# Side-chain changes in a minibinder for an HD domain protein

The target is an HD domain-containing protein from Bacteroidales: MTTDYQAIIDKYYPASGDNPLMREIYMKHACQVADMAVALNEAARLGLDADMVRGAAMLHDIGICRTKAPGIHCLGEEPYIRHGIIGAGMLREEGAPEEWARVAETHTGTGLTAEDIVQQQLPLPECDYMPESILEKLVCYADKFYSKSGAMEKRTVAKARAALARHGGDSLMRFDAMHRMFGYV

The starting binder has 65 residues: MKIVDTSKEVISELSEEELIKVFEALYKKDPAVLRYFDDNDFSPSSAEFLADYFESIKSKTIEVN

In silico complex, binder last:
């Protein structure tokens, strides 16, 4: 059974809906991350199924429409940081592959531990949201190079590292390990 | 210690240095906001993004040290 990731996107980010700016931003970012993840899969010879990689990347942010992120035209009620777990729930409800739901719920930062959540008082359930599979790590890594605001230009490795540095050395250490594994395209 | 009105009018007239202090005060009270700003390349000194965020959470004031 083949899941149509575009059909899922169109359900929550309709082309003819009331919020065309949210859809525009979502689609641009999703495509940027998907293109990079597919290119990295090929360049690093990871051997993942390209359709699985693209679908995971295209859907990783599906939950942002439910969050309060006015700077990217998301007018929901949930804290932005919850978009990963919210997106995973939406994908499971849609019957998407569990691999895609896992990508969505583990892509924040370079993962979040239960300890991070407690120490930083993050409004998330107290458990680990760590990328574990190669697919999960690949999409998490590719996501660090693209924002949803401003010019939406690809970040350099130095800029991606700088954005993570404020969240502690473990986050940066995990990024550097992913960078060694996947490279840069 | 300074109380800052978070209305768009007041926030829009703050200096770049003052906007950074407002962002730092916001981060201290709500660390999760840093993830939102960092993920989306929002400048801490961006009056427009701060004003929009304060409006979305229906904030009235923030205490800046």
């Amino acid at each position: 059974m083949t899941t149509d990731y575009q059909a899922i996107i169109d359900k929550y980010y309709p082309a003819s809906g009331d919020n065309p700016l949210m859809r525009e931003i979502y689609m641009k970012h999703a495509c940027q991350v998907a293109d990079m993840a597919v290119a990295l899969n090929e360049a690093a010879r990871l051997g993942l199924d390209a359709d699985m990689v693209r679908g995971a990347a295209m859907l990783h942010d599906i939950g942002i429409c439910r969050t309060k992120a006015p700077g990217i035209h998301c007018l929901g009620e949930e804290p932005y940081i919850r978009h990963g777990i919210i997106g995973a729930g939406m994908l499971r409800e849609e019957g998407a592959p569990e691999e895609w739901a896992r990508v969505a719920e583990t892509h924040t930062g370079t993962g979040l531990t239960a300890e991070d959540i407690v120490q930083q008082q993050l409004p998330l359930p107290e458990c680990d949201y760590m990328p574990e599979s190669i697919l999960e790590k690949l999409v998490c890594y590719a996501d660090k190079f693209y924002s949803k605001s401003g010019a939406m230009e690809k970040r350099t490795v130095a800029k991606a590292r700088a954005a993570l540095a404020r969240h502690g050395g473990d986050s940066l250490m995990r990024f550097d390990a992913m960078h060694r594994m996947f490279g840069y395209v | 210690m300074k109380i800052v009105d978070t209305s768009k009018e007041v926030i829009s007239e703050l200096s770049e240095e003052e906007l950074i202090k407002v962002f730092e005060a916001l981060y201290k009270k709500d660390p999760a906001v840093l993830r939102y700003f960092d993920d989306n390349d929002f400048s801490p000194s961006s009056a427009e993004f701060l004003a929009d965020y304060f409006e979305s959470i229906k904030s009235k004031t923030i205490e800046v040290n």

The binder's third helix makes most of the interface. Its R35 lies against target I81 and H167, while its Y36 and D39 meet target Y80. Nearby, the target presents a basic patch, where R166 forms a salt bridge with binder D38, and R155 and K159 pair with binder D41. The fourth helix rests on a target loop containing K68, P70 and G71.

All structures and outcomes here are computational predictions, untested by experiment. Each design is compared with the baseline, the best sequence so far, which is initially the starting binder.

## 1. A32E

A32E scores below the baseline and is set aside. The original alanine, in the third helix, rests against target I81. A charged carboxylate may be a poor neighbor for that hydrocarbon side chain, but the variant cannot be placed reliably on the target, so this explanation is tentative.

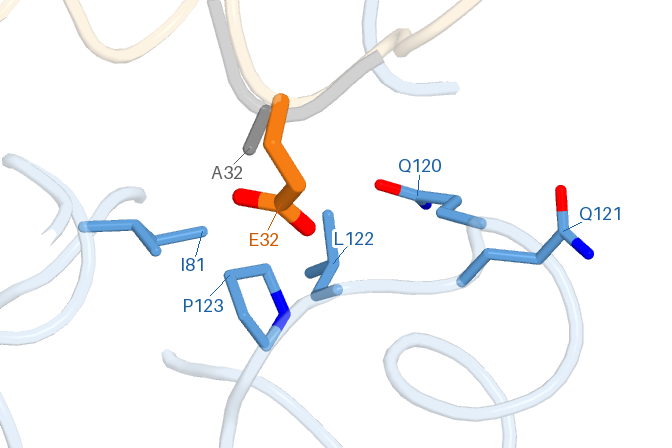
A32E, overlaid on the earlier design's pose near target I81, L122 and P123, with the old side chain gray, the new one orange and target residues blue. Here and below, any dashes link polar atoms that lie close in one sampled model; some don't hold up in repeat predictions, and the text doesn't count them.

## 2. N40M

With N40M, predicted binding is much stronger. Asparagine at this third-helix position only grazes the target, whereas methionine settles against target I72, Y80, K148 and S149. Its longer, flexible, nonpolar side chain probably fills space that the amide leaves open. Binder D39 also gains a backbone-to-backbone hydrogen bond with target K148, although binder L34 loses touch with target H167. N40M enters the baseline.

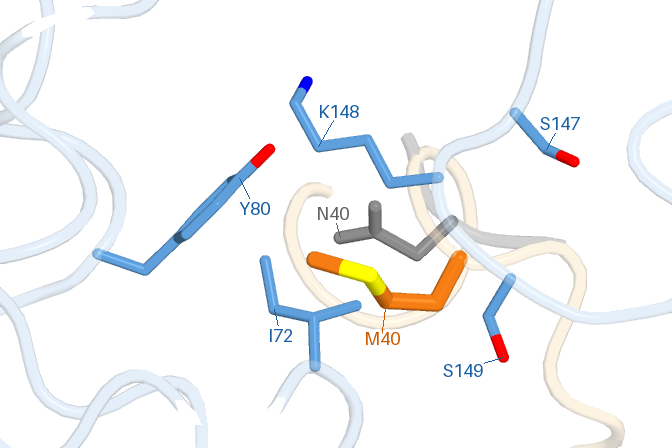
N40M among target I72, Y80, K148 and S149.

## 3. R35L/Y36L

R35L/Y36L is predicted to bind more weakly, so neither change is kept. L35 reaches target I81, L112 and L122 but gives up arginine's hydrogen bond to Q120. L36 hardly reaches target Y80, where tyrosine lies against both A69 and Y80 and bonds to the G71 backbone.

The binder also shifts, breaking its D38 salt bridge to target R166 and drawing its M40 away from I72 and Y80. Either leucine, or both, could be responsible.

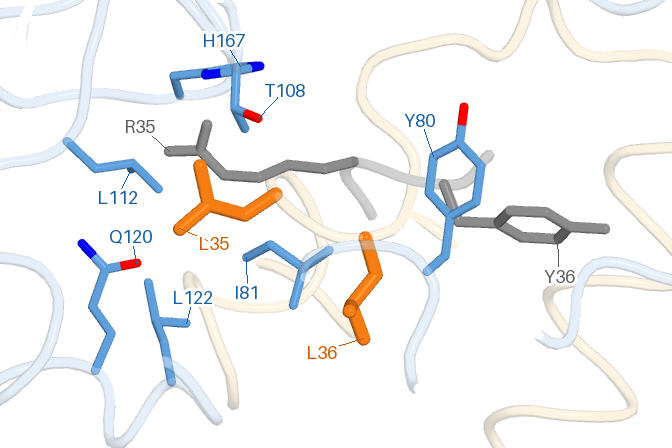
R35L/Y36L with target Y80, I81, L112, Q120 and L122.

## 4. P31H/R35E

P31H/R35E scores about level with the baseline, which stays in place. In the third helix, H31 keeps proline's contact with target Q120 but not Q121. E35 touches target T108 in place of arginine's interactions with Q120 and H167, and other contacts come and go. That the charge can be reversed suggests position 35 need not be positive, at least alongside H31.

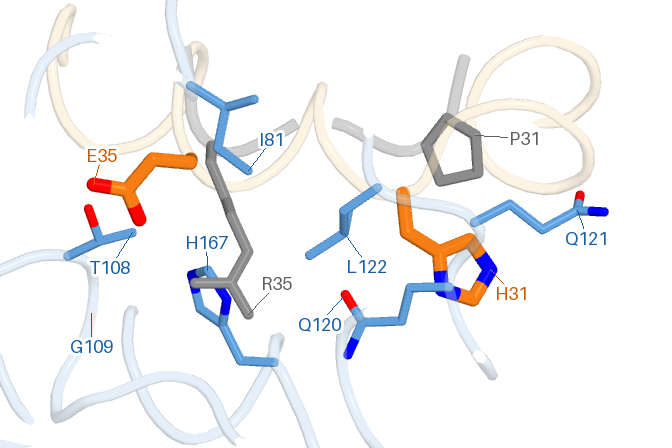
P31H/R35E with target T108, Q120, Q121 and H167.

## 5. F37M

The predicted effect of F37M is positive, and the change is carried forward. Phenylalanine at this third-helix position has no lasting contact with the target, while methionine lies against target R166. A flexible chain may follow the arginine more easily than a rigid ring can.

More distant adjustments may contribute too. The hydrogen bond to the target G71 backbone passes from binder Y36 to D52, and binder E55 replaces S56 against target P70.

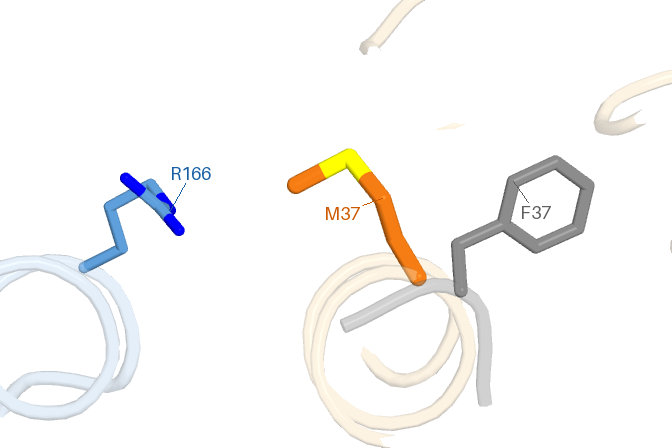
F37M beside target R166.

## 6. S56T

Predicted binding is weaker with S56T, so serine stays. In the fourth helix, S56 only brushes target K68, A69 and P70. Threonine makes firmer contact with P70, but binder K58 loses both its contact with target K68 and its salt bridge to target E77. The added methyl may alter how this end of the helix sits, so that a local gain costs interactions nearby.

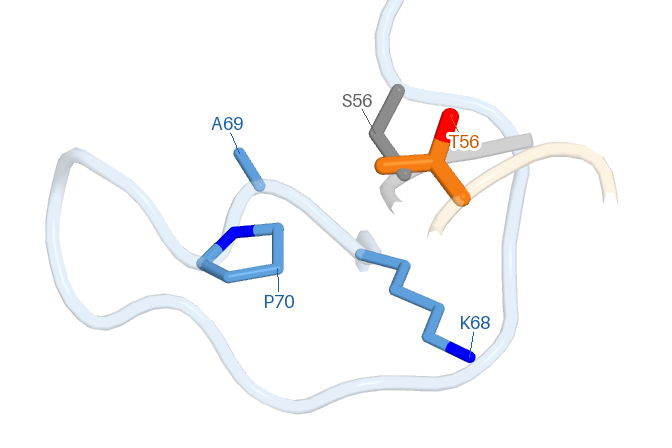
S56T beside target K68, A69 and P70.

## 7. I11L/R35Y

I11L/R35Y is predicted to bind more tightly and becomes the baseline. Like arginine, Y35 hydrogen-bonds to target Q120 and touches H167, but it also fits against I81, T108, G109, L112 and L122. Tyrosine suits such a mixed surface, offering a broad ring for packing and a hydroxyl for polar partners.

Position 11, in the first helix, has no stable target contact before or after. Y35 is therefore the likelier cause, although the pair does not isolate it.

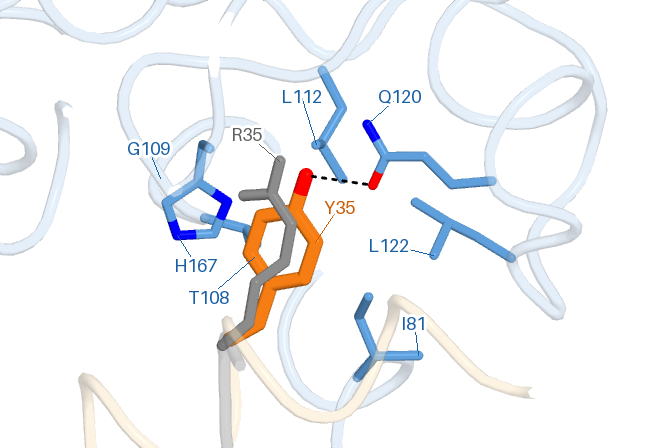
R35Y among target I81, T108, L112, Q120, L122 and H167.

## 8. Y35Q/M37Y

Y35Q/M37Y scores far below the baseline and is dropped. Q35 still touches target T108 and bonds to the G109 backbone, but the ring's contacts with I81, L112, L122 and H167 disappear, as does the bond to Q120. Y37 only skims target R166, echoing the poor contact of phenylalanine there. Both positions lose packing, and their shares of the damage cannot be separated.

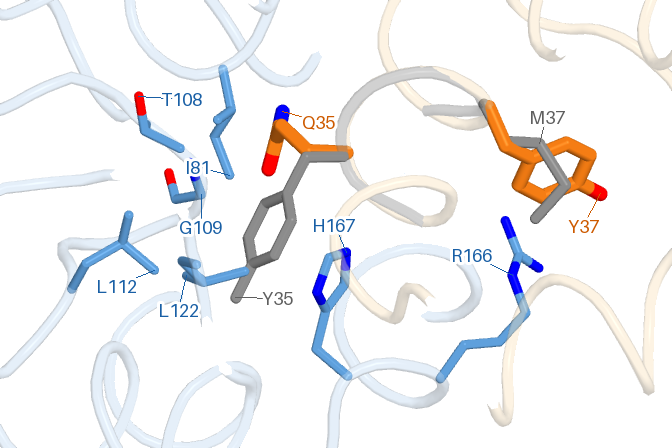
Y35Q/M37Y with target I81, T108, G109, L122 and R166.

## 9. Y35M/E55M

For Y35M/E55M, the predicted effect is negative, and the baseline stands. M35 retains target T108, G109 and H167, but loses I81, L112, L122 and the Q120 hydrogen bond. In the fourth helix, M55 rests on target P70 just as glutamate does. The contacts thus point toward position 35, where hydrophobicity alone seems an incomplete substitute for tyrosine's shape and hydroxyl.

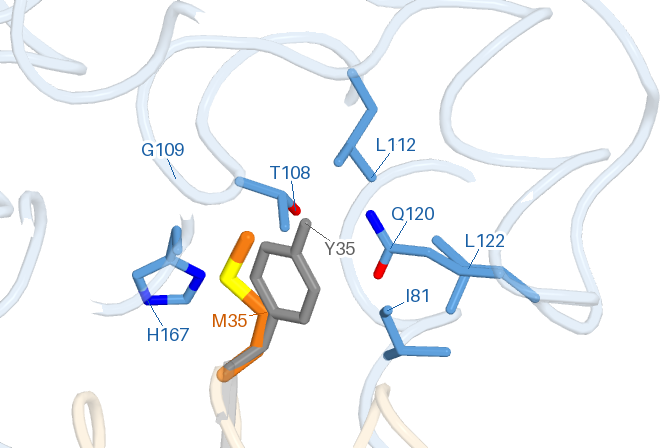
Y35M with target I81, T108, G109, Q120 and H167.

## 10. F42G/K58D

F42G/K58D scores above the baseline, and both changes are kept. Each lies in a binder loop. K58 pairs with target E77 but also lies against the like-charged target K68. D58 instead forms a salt bridge with K68, plausibly turning repulsion into attraction.

F42 has only marginal contact with target S149, so glycine gives up little directly and may let the loop relax. Either change could account for the gain.

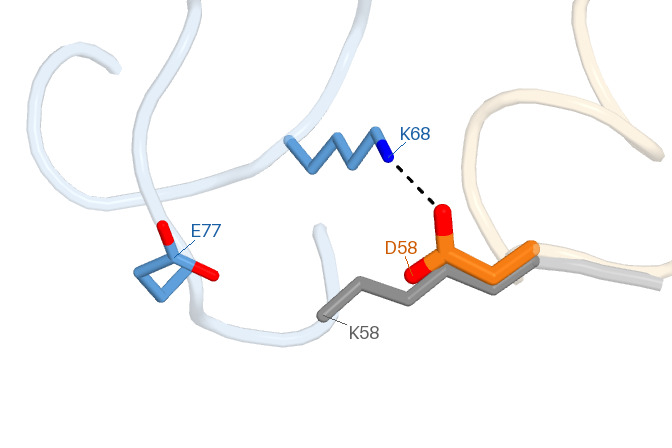
K58D with target K68 and E77.

## 11. S59I

S59I leaves predicted binding essentially unchanged and is not adopted. Neither serine nor isoleucine at this loop position engages the target consistently. A larger hydrophobic group presumably offers little without a surface to bury it against.

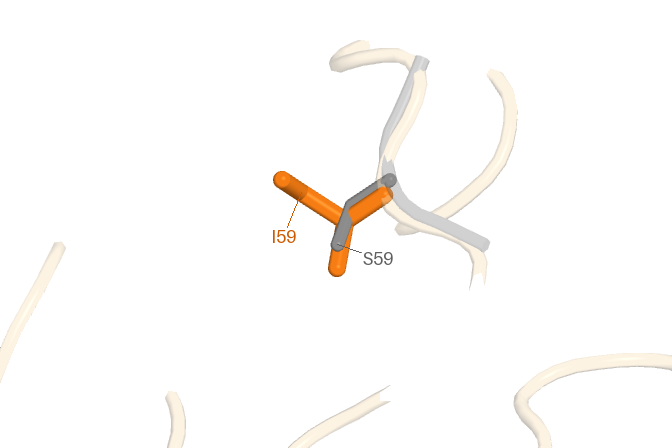
S59I, with no target residue near enough to show.

## 12. Y35N/S56Y

Y35N/S56Y is predicted to bind more weakly and is discarded. Of tyrosine's partners on the target, the short N35 keeps only I81. Y56 reaches much further than serine, lying against target K68, P70 and Y80 and hydrogen-bonding with K68 and the Y80 backbone. However, binder D58 loses its salt bridge to K68. The losses apparently outweigh the new contacts, and the effect of Y56 alone remains unknown.

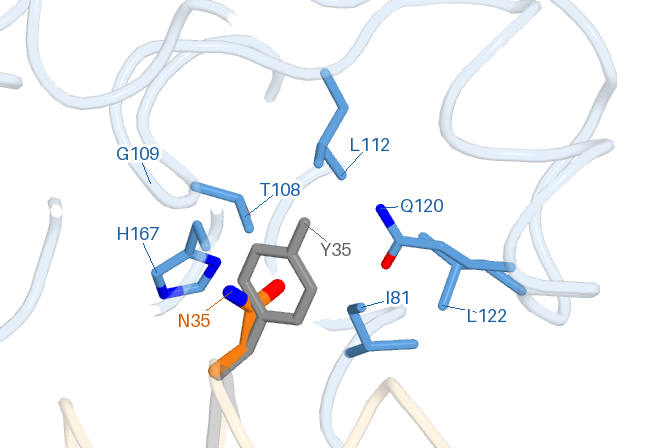
Y35N with target I81, L112, Q120, L122 and H167.

## 13. A32Q/T61S

The predicted effect of A32Q/T61S is roughly neutral, so the baseline holds. Where alanine now only brushes target I81 and L122, Q32 lies against I81 and P123. Position 61, in the second strand, makes no persistent target contact in either form. Position 32 seems to have room for a larger residue, hinting that the trouble with A32E is charge, although the two baselines differ.

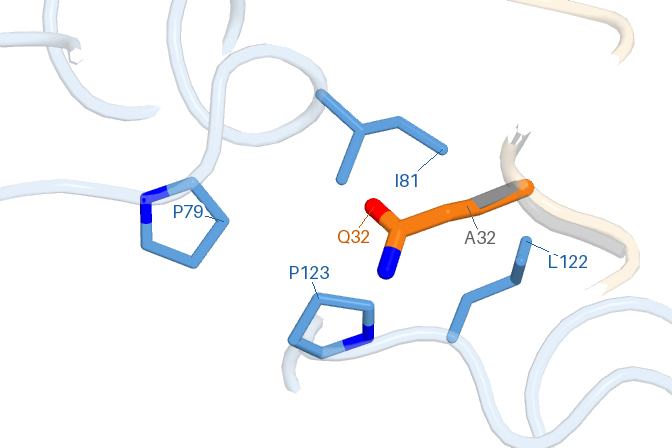
A32Q near target P79, I81, L122 and P123.

## 14. P31Y/L34Y

P31Y/L34Y scores about the same as the baseline and is not carried forward. In the third helix, Y31 keeps the contact with target Q120 and adds packing and a hydrogen bond to H167. Y34 meets target R166 and H167, as leucine does. The contacts do not explain why the added interactions bring no benefit.

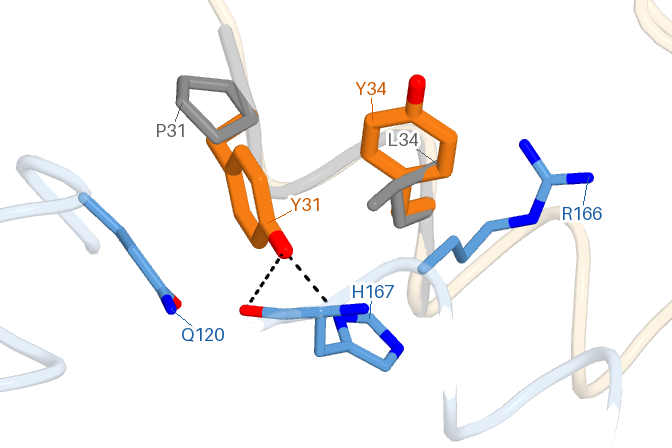
P31Y/L34Y with target Q120, R166 and H167.

## 15. V4I/I20L

With V4I/I20L, predicted binding hardly moves, and the baseline is retained. Position 4 is in the first strand and position 20 in the second helix, and neither holds a target contact before or after. The binder's fold probably absorbs these conservative hydrophobic exchanges.

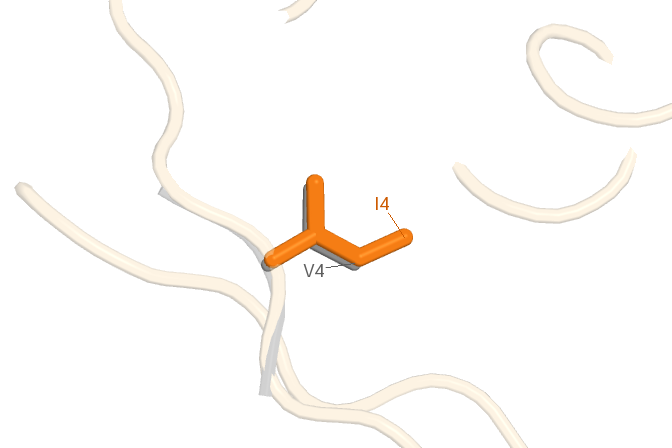
V4I, with no target residue close enough to appear.

## The best design and what the target wants

The best design in the series carries I11L/R35Y/F37M/N40M/F42G/K58D. It scores far above the starting binder, and its interface is predicted with confidence.

Its sequence is: MKIVDTSKEVLSELSEEELIKVFEALYKKDPAVLYYMDDMDGSPSSAEFLADYFESIDSKTIEVN

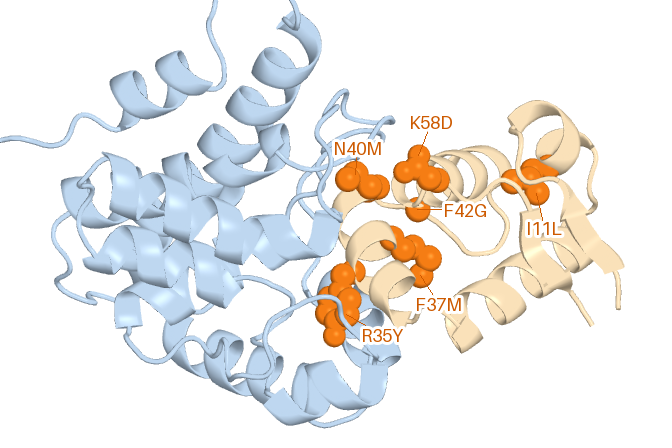
The final complex, with the target pale blue, the binder pale orange and side chains that differ from the start as orange spheres.

The predictions favor an interface carried by the third helix. The clearest single-change evidence supports flexible, nonpolar methionines at binder position 40, against target I72 and Y80, and at 37, against target R166. At 35 they favor tyrosine, which covers the target surface around I81, L112 and L122 while bonding to Q120, though this position is always changed together with another.

Around this core, the favored binder keeps Y36 and D39 against target Y80 and answers basic target residues with acidic ones: D38 pairs with R166, D39 with K148, D41 with R155 and K159, and D58 with K68. This pattern comes from the modelled contacts, since none of these residues is tested alone.

The predictions argue against glutamate at 32, threonine at 56 and paired leucines at 35 and 36. More tentatively, they disfavor aromatic rings at 37 and replacing Y35 with glutamine, methionine or asparagine. Extra bulk at 31, 34 or 59 brings no predicted advantage in the variants tried.